The surface at issue lies on one face of the HTH arsR-type domain-containing protein from Facklamia hominis, a member of a family best known for metal-responsive, DNA-binding repressors. The binder was a 65-residue minibinder. Structures and outcomes alike were computed; nothing here was measured at the bench.

Target sequence: MTNYTCYDDQEIKNEQEKVDQFLQSKQLCKKVNIFKLLGDLNRIKIIELLANYDKLCVYEISRLINASVATTSHHLIALKNNHLIGSKKEGKHVLYFLEDPKVIQVLRLAAQLGTYKN

Starting binder: DFDFNMTDEELSDFASRGIEILEDGDASDDEVERFFEALMKLEDGDDDGFYEALEILLEIVERNQ

In silico complex, binder last:
């Protein structure tokens, strides 16, 4: 068996520059922002709908998730601003579609996260 | 007051056009929240919501001319 000894204060300071490089990176903030975005049931429902339908307008989405047009639209701009969904005008209507399918894999793994035997 | 009547489809189209304007105009978080609060009023039957929503969109359009 090996005996563990903690880093002393000087050893911590020596590691600090390397640790700060990955703990203070913009990539951590980006991860936090994505998970905050996905932490809403209606936004997840919208993503799931758009994974199963080619494109939908706000009215169709609002009816299918049973939410108001205003609430649905608020979620759509949030998802669009973060590049998870896109939109295009077809005739008089704006249609929304899933733009980054990687989000489906994130949701799949999230559903599996924290399941383990004692 | 004018009899203002908007179908659910017209409200949906208005909301989507509003989203485009907010996005293209780089609307602040505060402007986005105010727009959707106004939409909520409109959807609840308060016609002031329509004029409040339009005011926000017009401010954005005008500053980008």
């Amino acid at each position: 068996m090996t005996n563990y000894t903690c880093y002393d204060d000087q050893e911590i300071k020596n590691e600090q520059e390397k640790v700060d490089q990955f703990l203070q990176s913009k990539q951590l903030c980006k991860k936090v922002n994505i998970f905050k975005l996905l932490g809403d049931l209606n936004r997840i429902k919208i993503i799931e709908l758009l994974a199963n339908y080619d494109k939908l307008c706000v009215y169709e989405i609002s009816r299918l998730i049973n939410a108001s047009v205003a609430t649905t639209s608020h979620h759509l701009i949030a998802l669009k601003n973060n590049h998870l969904i896109g939109s295009k005008k077809e005739g008089k209507h704006v249609l929304y579609f899933l733009e980054d399918p990687k989000v489906i894999q994130v949701l799949r793994l999230a559903a599996q996260l924290g399941t383990y035997k004692n | 007051d004018f009899d203002f009547n908007m179908t659910d489809e017209e409200l949906s189209d208005f909301a989507s056009r509003g989203i485009e304007i907010l996005e293209d105009g780089d609307a602040s978080d505060d402007e986005v929240e105010r727009f959707f609060e106004a939409l909520m009023k409109l959807e609840d039957g308060d016609d002031d919501g329509f004029y409040e929503a339009l005011e926000i969109l017009l401010e954005i359009v005008e500053r980008n001319q």

The middle of the target surface is greasy and helical, with Val69, Ala70, Leu76 and Ile77 interrupted by the small polar Ser73 and by His74. Val58 and Tyr59 sit on another helical stretch. Lys80 and Asn81 bring charge and polarity, and nearby strands add Ser87, Lys89, His93, Val94 and Tyr96. A binder here has to offer nonpolar side chains to the middle and suitable partners to the lysines around it.

The starting binder was the first incumbent. Its modelled pose was not reliable, so the contacts of its side chains could not be assigned at first.

**Design 1: L39V**

This replacement trimmed Leu39, on the binder's second helix, to a smaller branched side chain. What Leu39 touched was unclear. The call for L39V was flat: predicted binding stayed about level, and the incumbent was kept. In the new model Val39 rested against the target's Ala70. Both side chains are nonpolar, which probably explains why little changed.

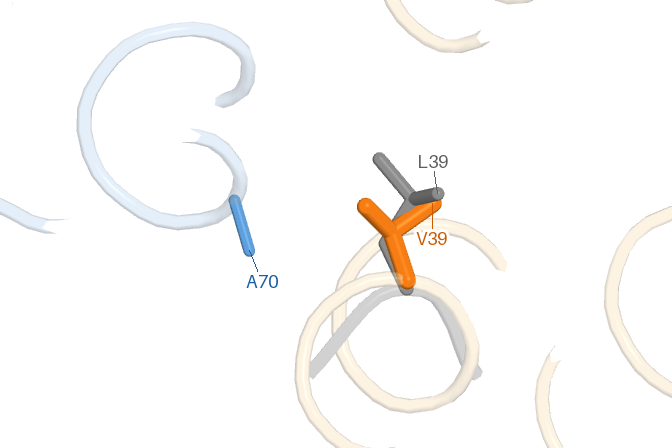
With the old side chain in gray, the new one in orange and the target in blue, this close-up shows L39V near Ala70. Each close-up shows one of several predicted models, with close polar atoms joined by dashes; some don't hold up in repeat predictions, and the text doesn't count them.

**Design 2: F36L and M40F**

Two replacements on the second helix came together: Phe36 became leucine and Met40 became phenylalanine, so an aromatic ring was removed at one position and added at another. Neither old side chain had a contact that could be trusted. The paired mutation was predicted to compromise affinity for the target, and the incumbent stayed. The new pose was no clearer, so the contacts explain nothing, and the loss cannot be assigned to either replacement.

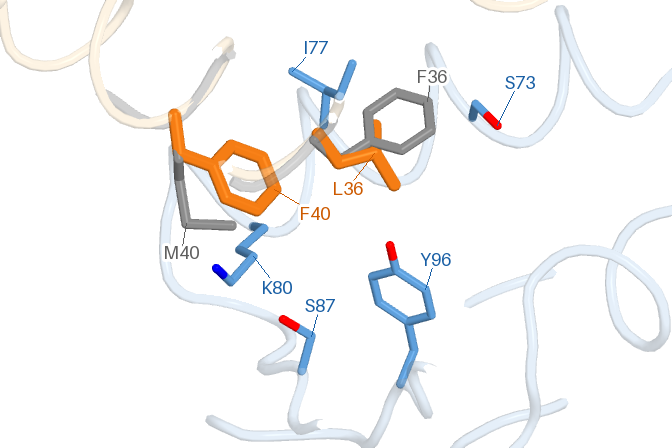
F36L and M40F are shown with the old binder laid onto the new pose, near Ser73, Ile77, Lys80, Ser87 and Tyr96.

**Design 3: S16F**

On the first helix, the small polar Ser16 gave way to a large aromatic ring. The serine's surroundings were still unresolved. With S16F introduced, binding was predicted to weaken, and the design was dropped. Phe16 had no dependable contacts either. Its extra bulk may have been hard to fit, but the model does not show this.

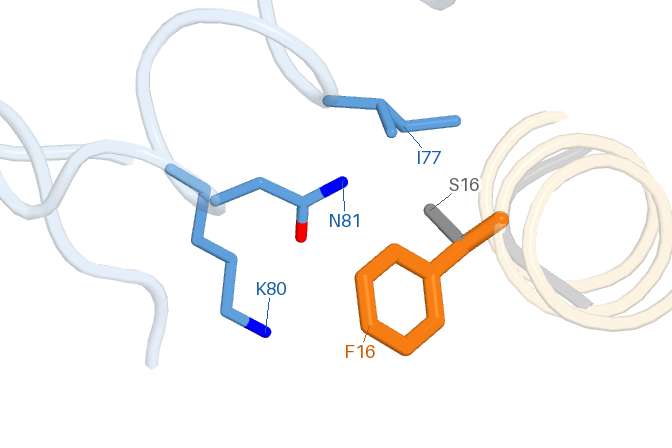
S16F is shown with the old binder laid onto the new pose, near Ile77, Lys80 and Asn81.

**Design 4: D13P**

Asp13, also on the first helix, was changed to proline, which removed a negative charge. Its role at the interface was not yet known. The design was annotated as probably a worse binder, so the incumbent held. No trustworthy pose emerged. Proline fits poorly inside a helix, which may be reason enough.

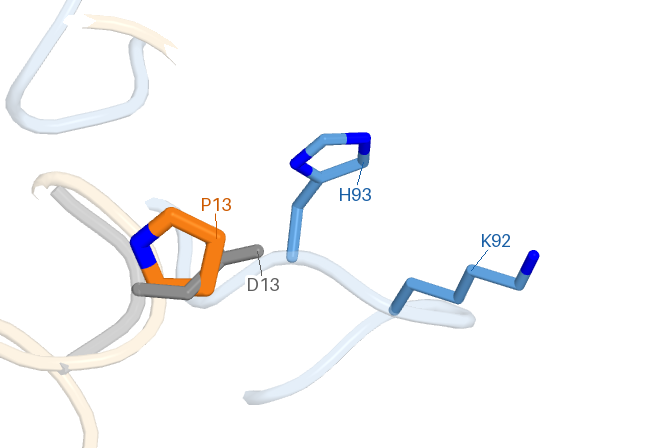
D13P is shown in close-up near Lys92 and His93.

**Design 5: R17E**

Here the charge was reversed: Arg17, on the first helix, became glutamate. The arginine had no assignable contact. R17E was flagged as a possible affinity gain, a plain one in the ranking, and it became the incumbent. Glu17 now formed a salt bridge with the target's Lys89. An arginine would have presented like charge to that lysine, so charge pairing is the likely reason.

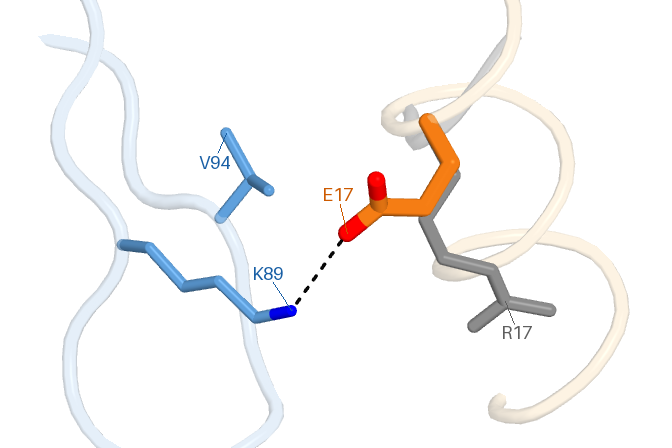
R17E is shown in close-up near Lys89 and Val94.

**Design 6: I19L**

With a clearer pose in hand, Ile19 on the first helix could be seen lying against Ser73 and Ile77 of the target. The replacement was leucine, equally greasy but branched differently. The call for I19L was down: binding was predicted to weaken, and the R17E design remained the incumbent. Leu19 had no reliable contacts, as confidence in the pose was lost. The two side chains match in size and polarity, so shape is the remaining suspect.

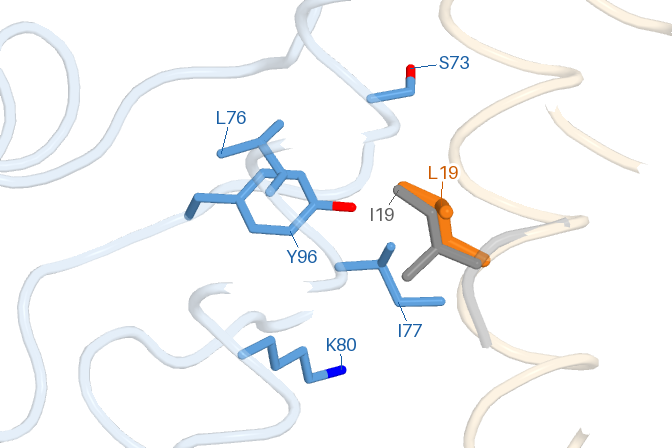
I19L is shown in close-up near Ser73, Leu76, Ile77, Lys80 and Tyr96.

**Design 7: D8L**

Near the start of the first helix, Asp8 sat against the target's Tyr59. Leucine took its place, trading charge for a nonpolar side chain. The D8L mutation was predicted to boost affinity for the target, and it was carried forward. Leu8 kept the contact with Tyr59, while the binder's Ser12 gained one with Val58. A nonpolar side chain probably suits the tyrosine ring better than a charged one.

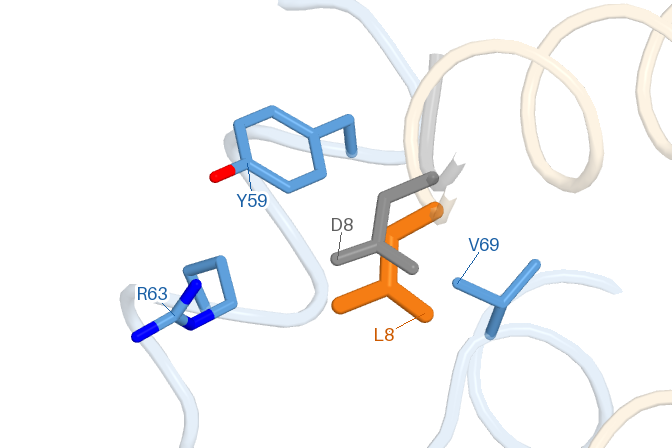
D8L is shown in close-up near Tyr59, Arg63 and Val69.

**Design 8: E23L**

Glu23, toward the end of the first helix, lay along Lys80 and formed a salt bridge with it. The replacement, leucine, could not keep that charge pair. With E23L introduced, binding was nevertheless predicted to improve, and this design became the incumbent. Leu23 reached Ile77 and Asn81 as well as Lys80. The added nonpolar contact may have outweighed the lost salt bridge.

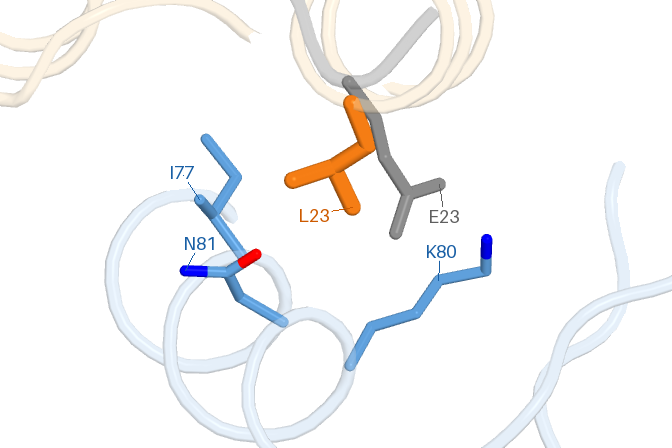
E23L is shown in close-up near Ile77, Lys80 and Asn81.

**Design 9: I19M and L22F**

Two first-helix replacements were made at once. Ile19 touched Ser73, Leu76 and Ile77, while Leu22 only grazed Ile77. They became methionine and phenylalanine. The annotation was probably a worse binder, by a large margin, and the incumbent was unchanged. Met19 lost Leu76 but kept the other two contacts, and Phe22 settled more firmly on Ile77. Ser16 gained a hydrogen bond to Tyr96, but Glu20 lost one to Ser87 and Val32 lost its contact with Ile77. The added bulk at position 22 may have disturbed the neighbors, though the two replacements cannot be separated.

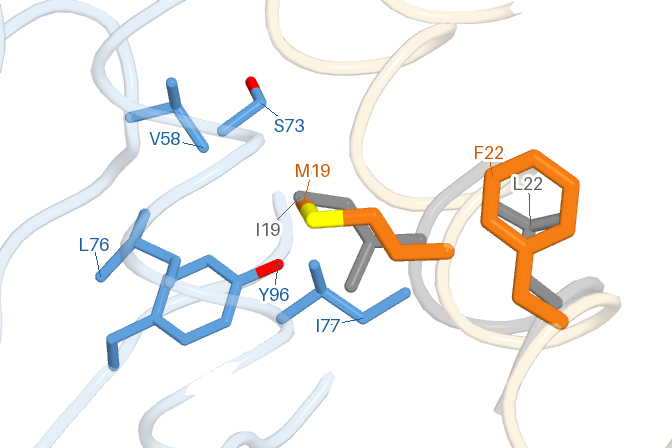
I19M and L22F are shown in close-up near Val58, Ser73, Leu76, Ile77 and Tyr96.

**Design 10: E9A**

Glu9, beside Leu8 on the first helix, rested against Tyr59. Alanine removed both its charge and most of its length. E9A was flagged as a possible no-op for predicted affinity, and the incumbent stayed. Ala9 made no lasting contact with the target, and Met40 lost its contact with Ala70. Since the ranking barely moved, Glu9 probably contributes little.

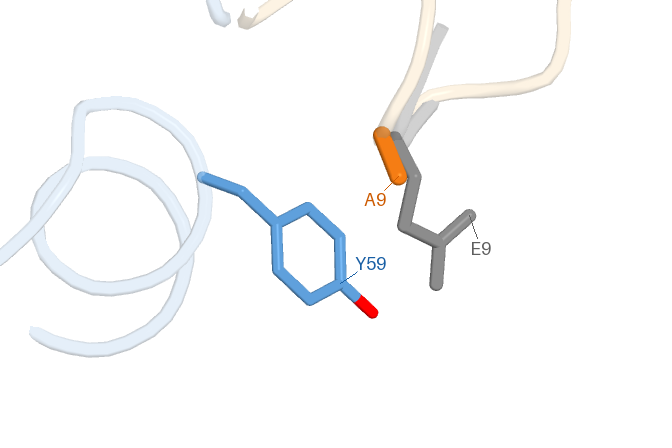
E9A is shown in close-up near Tyr59.

**Design 11: L23Y**

Position 23 was revisited. Leu23, inherited from E23L, touched Ile77, Lys80 and Asn81; the replacement was tyrosine, which is larger, aromatic and partly polar. The call for L23Y was up: predicted binding improved, and the incumbent changed again. Tyr23 gave up Ile77 but stayed on Lys80 and Asn81. A side chain both broad and partly polar may suit those two polar residues better than plain hydrocarbon.

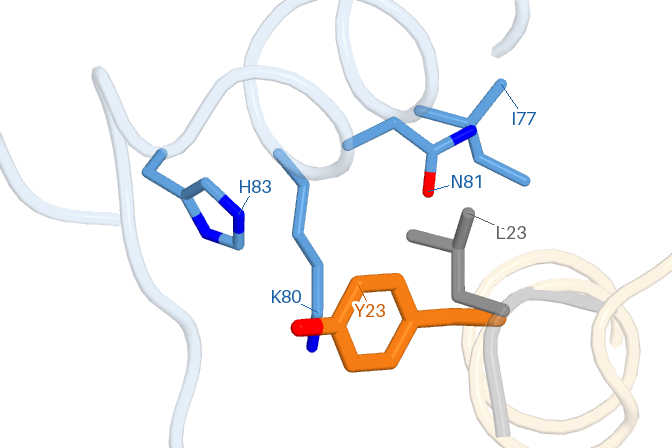
L23Y is shown in close-up near Ile77, Lys80, Asn81 and His83.

**Design 12: L39Y**

Leu39 on the second helix, now seen against Ala70, was also replaced by tyrosine. The L39Y mutation was predicted to compromise affinity severely, and the incumbent was kept. The pose was no longer dependable, so Tyr39 had no contacts to interpret. Valine had been tolerated here in the starting background, which makes excess size or the added hydroxyl the likelier problem.

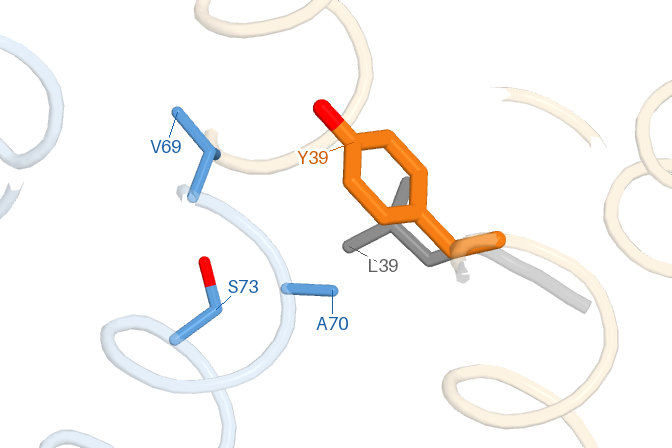
L39Y is shown in close-up near Val69, Ala70 and Ser73.

**Design 13: F2P and S16A**

This design paired a change in the leading loop, Phe2 to proline, with one on the first helix, Ser16 to alanine. Phe2 had no lasting target contact; Ser16 sat against Val94. With both introduced, binding was predicted to improve, and the pair was carried forward. Pro2 still made no steady contact, and Ala16 kept Val94. Alanine's lack of polarity may suit the valine, but the gain belongs to the pair, as neither was tested alone.

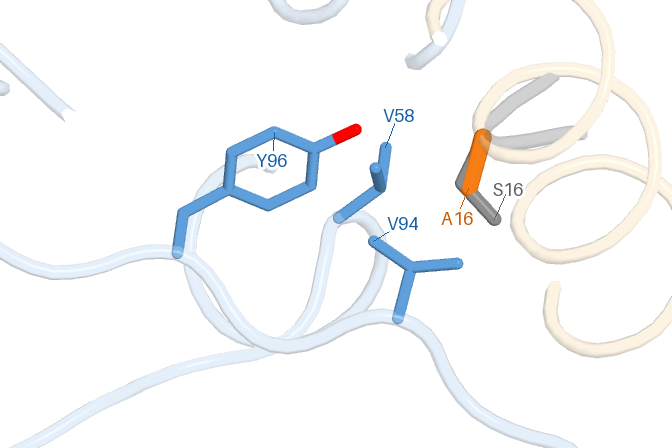
S16A is shown in close-up near Val58, Val94 and Tyr96.

**Design 14: M40A**

Met40, on the second helix, lay against Ala70. Alanine cut it back to a stub. The annotation was probably a neutral change in predicted binding, so the incumbent stood. Ala40 only just reached Ala70, which suggests the methionine's contact was worth little.

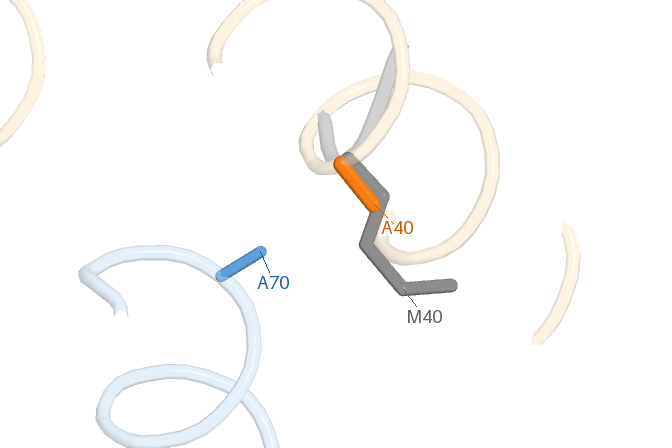
M40A is shown in close-up near Ala70.

**Design 15: E33D**

Glu33, on the second helix, formed a hydrogen bond with the target's His74. Aspartate kept the charge on a shorter side chain. E33D was flagged as a possible no-op for predicted affinity, and the incumbent stayed. Asp33 retained the hydrogen bond, a likely reason for the level result.

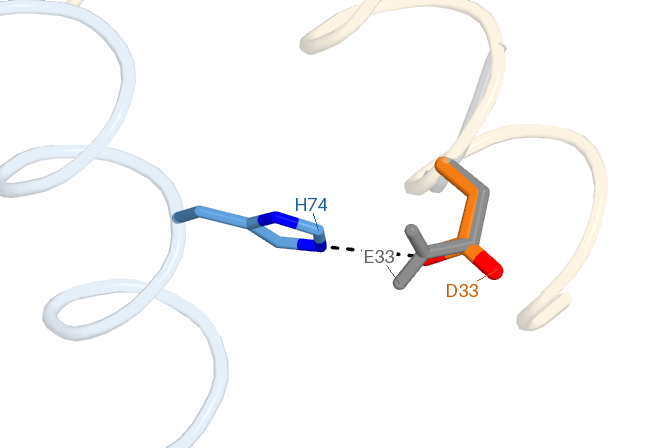
E33D is shown in close-up near His74.

**Design 16: E43R**

Farther along the second helix, Glu43 lay against Ser68 and Val69, and its side chain hydrogen-bonded to the backbone of Val69 and Ala70. Arginine reversed its charge. The call for E43R was sharply down in predicted binding, and the incumbent was retained. Arg43 had no dependable contacts. A longer, positively charged side chain probably could not stand in for the glutamate.

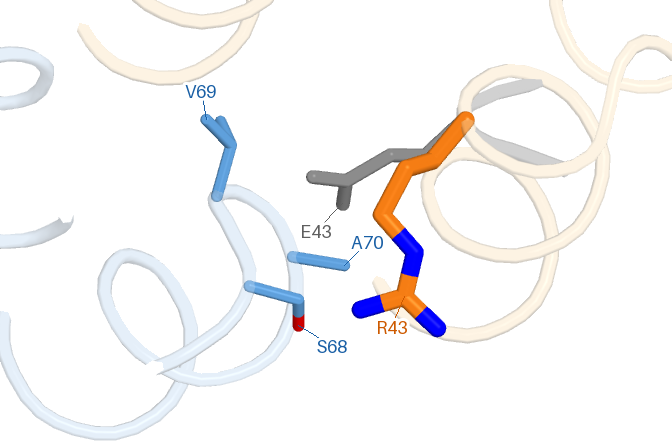
E43R is laid onto the earlier design's pose, near Ser68, Val69 and Ala70.

**Design 17: E43Y**

The same glutamate, with the same contacts to Ser68, Val69 and Ala70, was next replaced by tyrosine, which is bulky and uncharged. The E43Y mutation was also predicted to compromise affinity severely, and nothing was carried forward. Again the pose was unreliable. With arginine and tyrosine both failing in the predictions, the glutamate's own acidic group seems to matter.

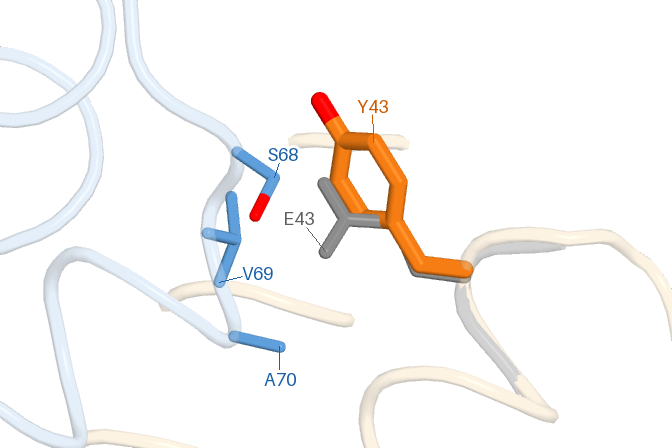
E43Y is laid onto the earlier design's pose, near Ser68, Val69 and Ala70.

**Design 18: F36L**

Phe36 was now seen against Ser73, His74 and Ile77, and F36L was tried on its own. With it introduced, binding was predicted to stay about the same, and the incumbent remained. Leu36 kept all three contacts, although Ile19 and Glu20 lost theirs with Tyr96 and Glu33 lost its hydrogen bond to His74. Leucine's nonpolar bulk was apparently enough at this position.

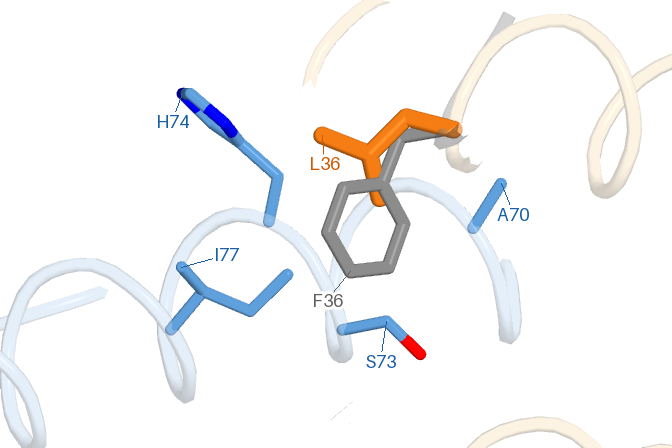
F36L is shown in close-up near Ala70, Ser73, His74 and Ile77.

**The best design and what the target wants**

The best design overall was the one that introduced F2P and S16A, on top of R17E, D8L and tyrosine at position 23. It was predicted to bind far better than the start, with a confident modelled interface.

Final binder: DPDFNMTLEELSDFAAEGIEILYDGDASDDEVERFFEALMKLEDGDDDGFYEALEILLEIVERNQ

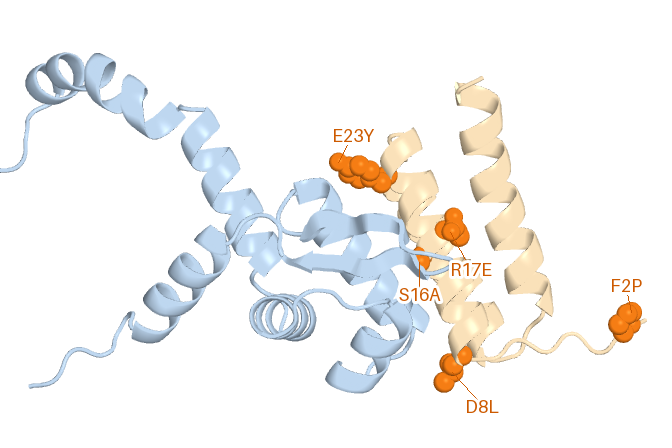
The whole final complex is shown with the target in pale blue, the binder in pale orange and the side chains that differ from the start as orange spheres.

The predictions favor a first helix that is greasy where it meets the target's nonpolar residues and acidic where it meets lysine. Leucine at position 8 suited Tyr59 better than aspartate. Isoleucine at 19 is worth keeping: leucine was worse, and methionine failed in company with L22F. Glutamate at 17 pairs with Lys89, and position 23 favored tyrosine over leucine and leucine over glutamate, so a salt bridge to Lys80 was not essential there. Position 16 seems to want a small side chain, though alanine's benefit was never separated from F2P. Proline is best avoided at 13, where the final model has Asp13 hydrogen-bonded to His93.

On the second helix, Glu43 looks least replaceable. Position 39 accepted leucine or valine against Ala70 but not tyrosine, and 36 accepted phenylalanine or leucine. Either acid served at 33. Glu9 and Met40 could each be cut to alanine at little predicted cost, which leaves them the freest positions for further change.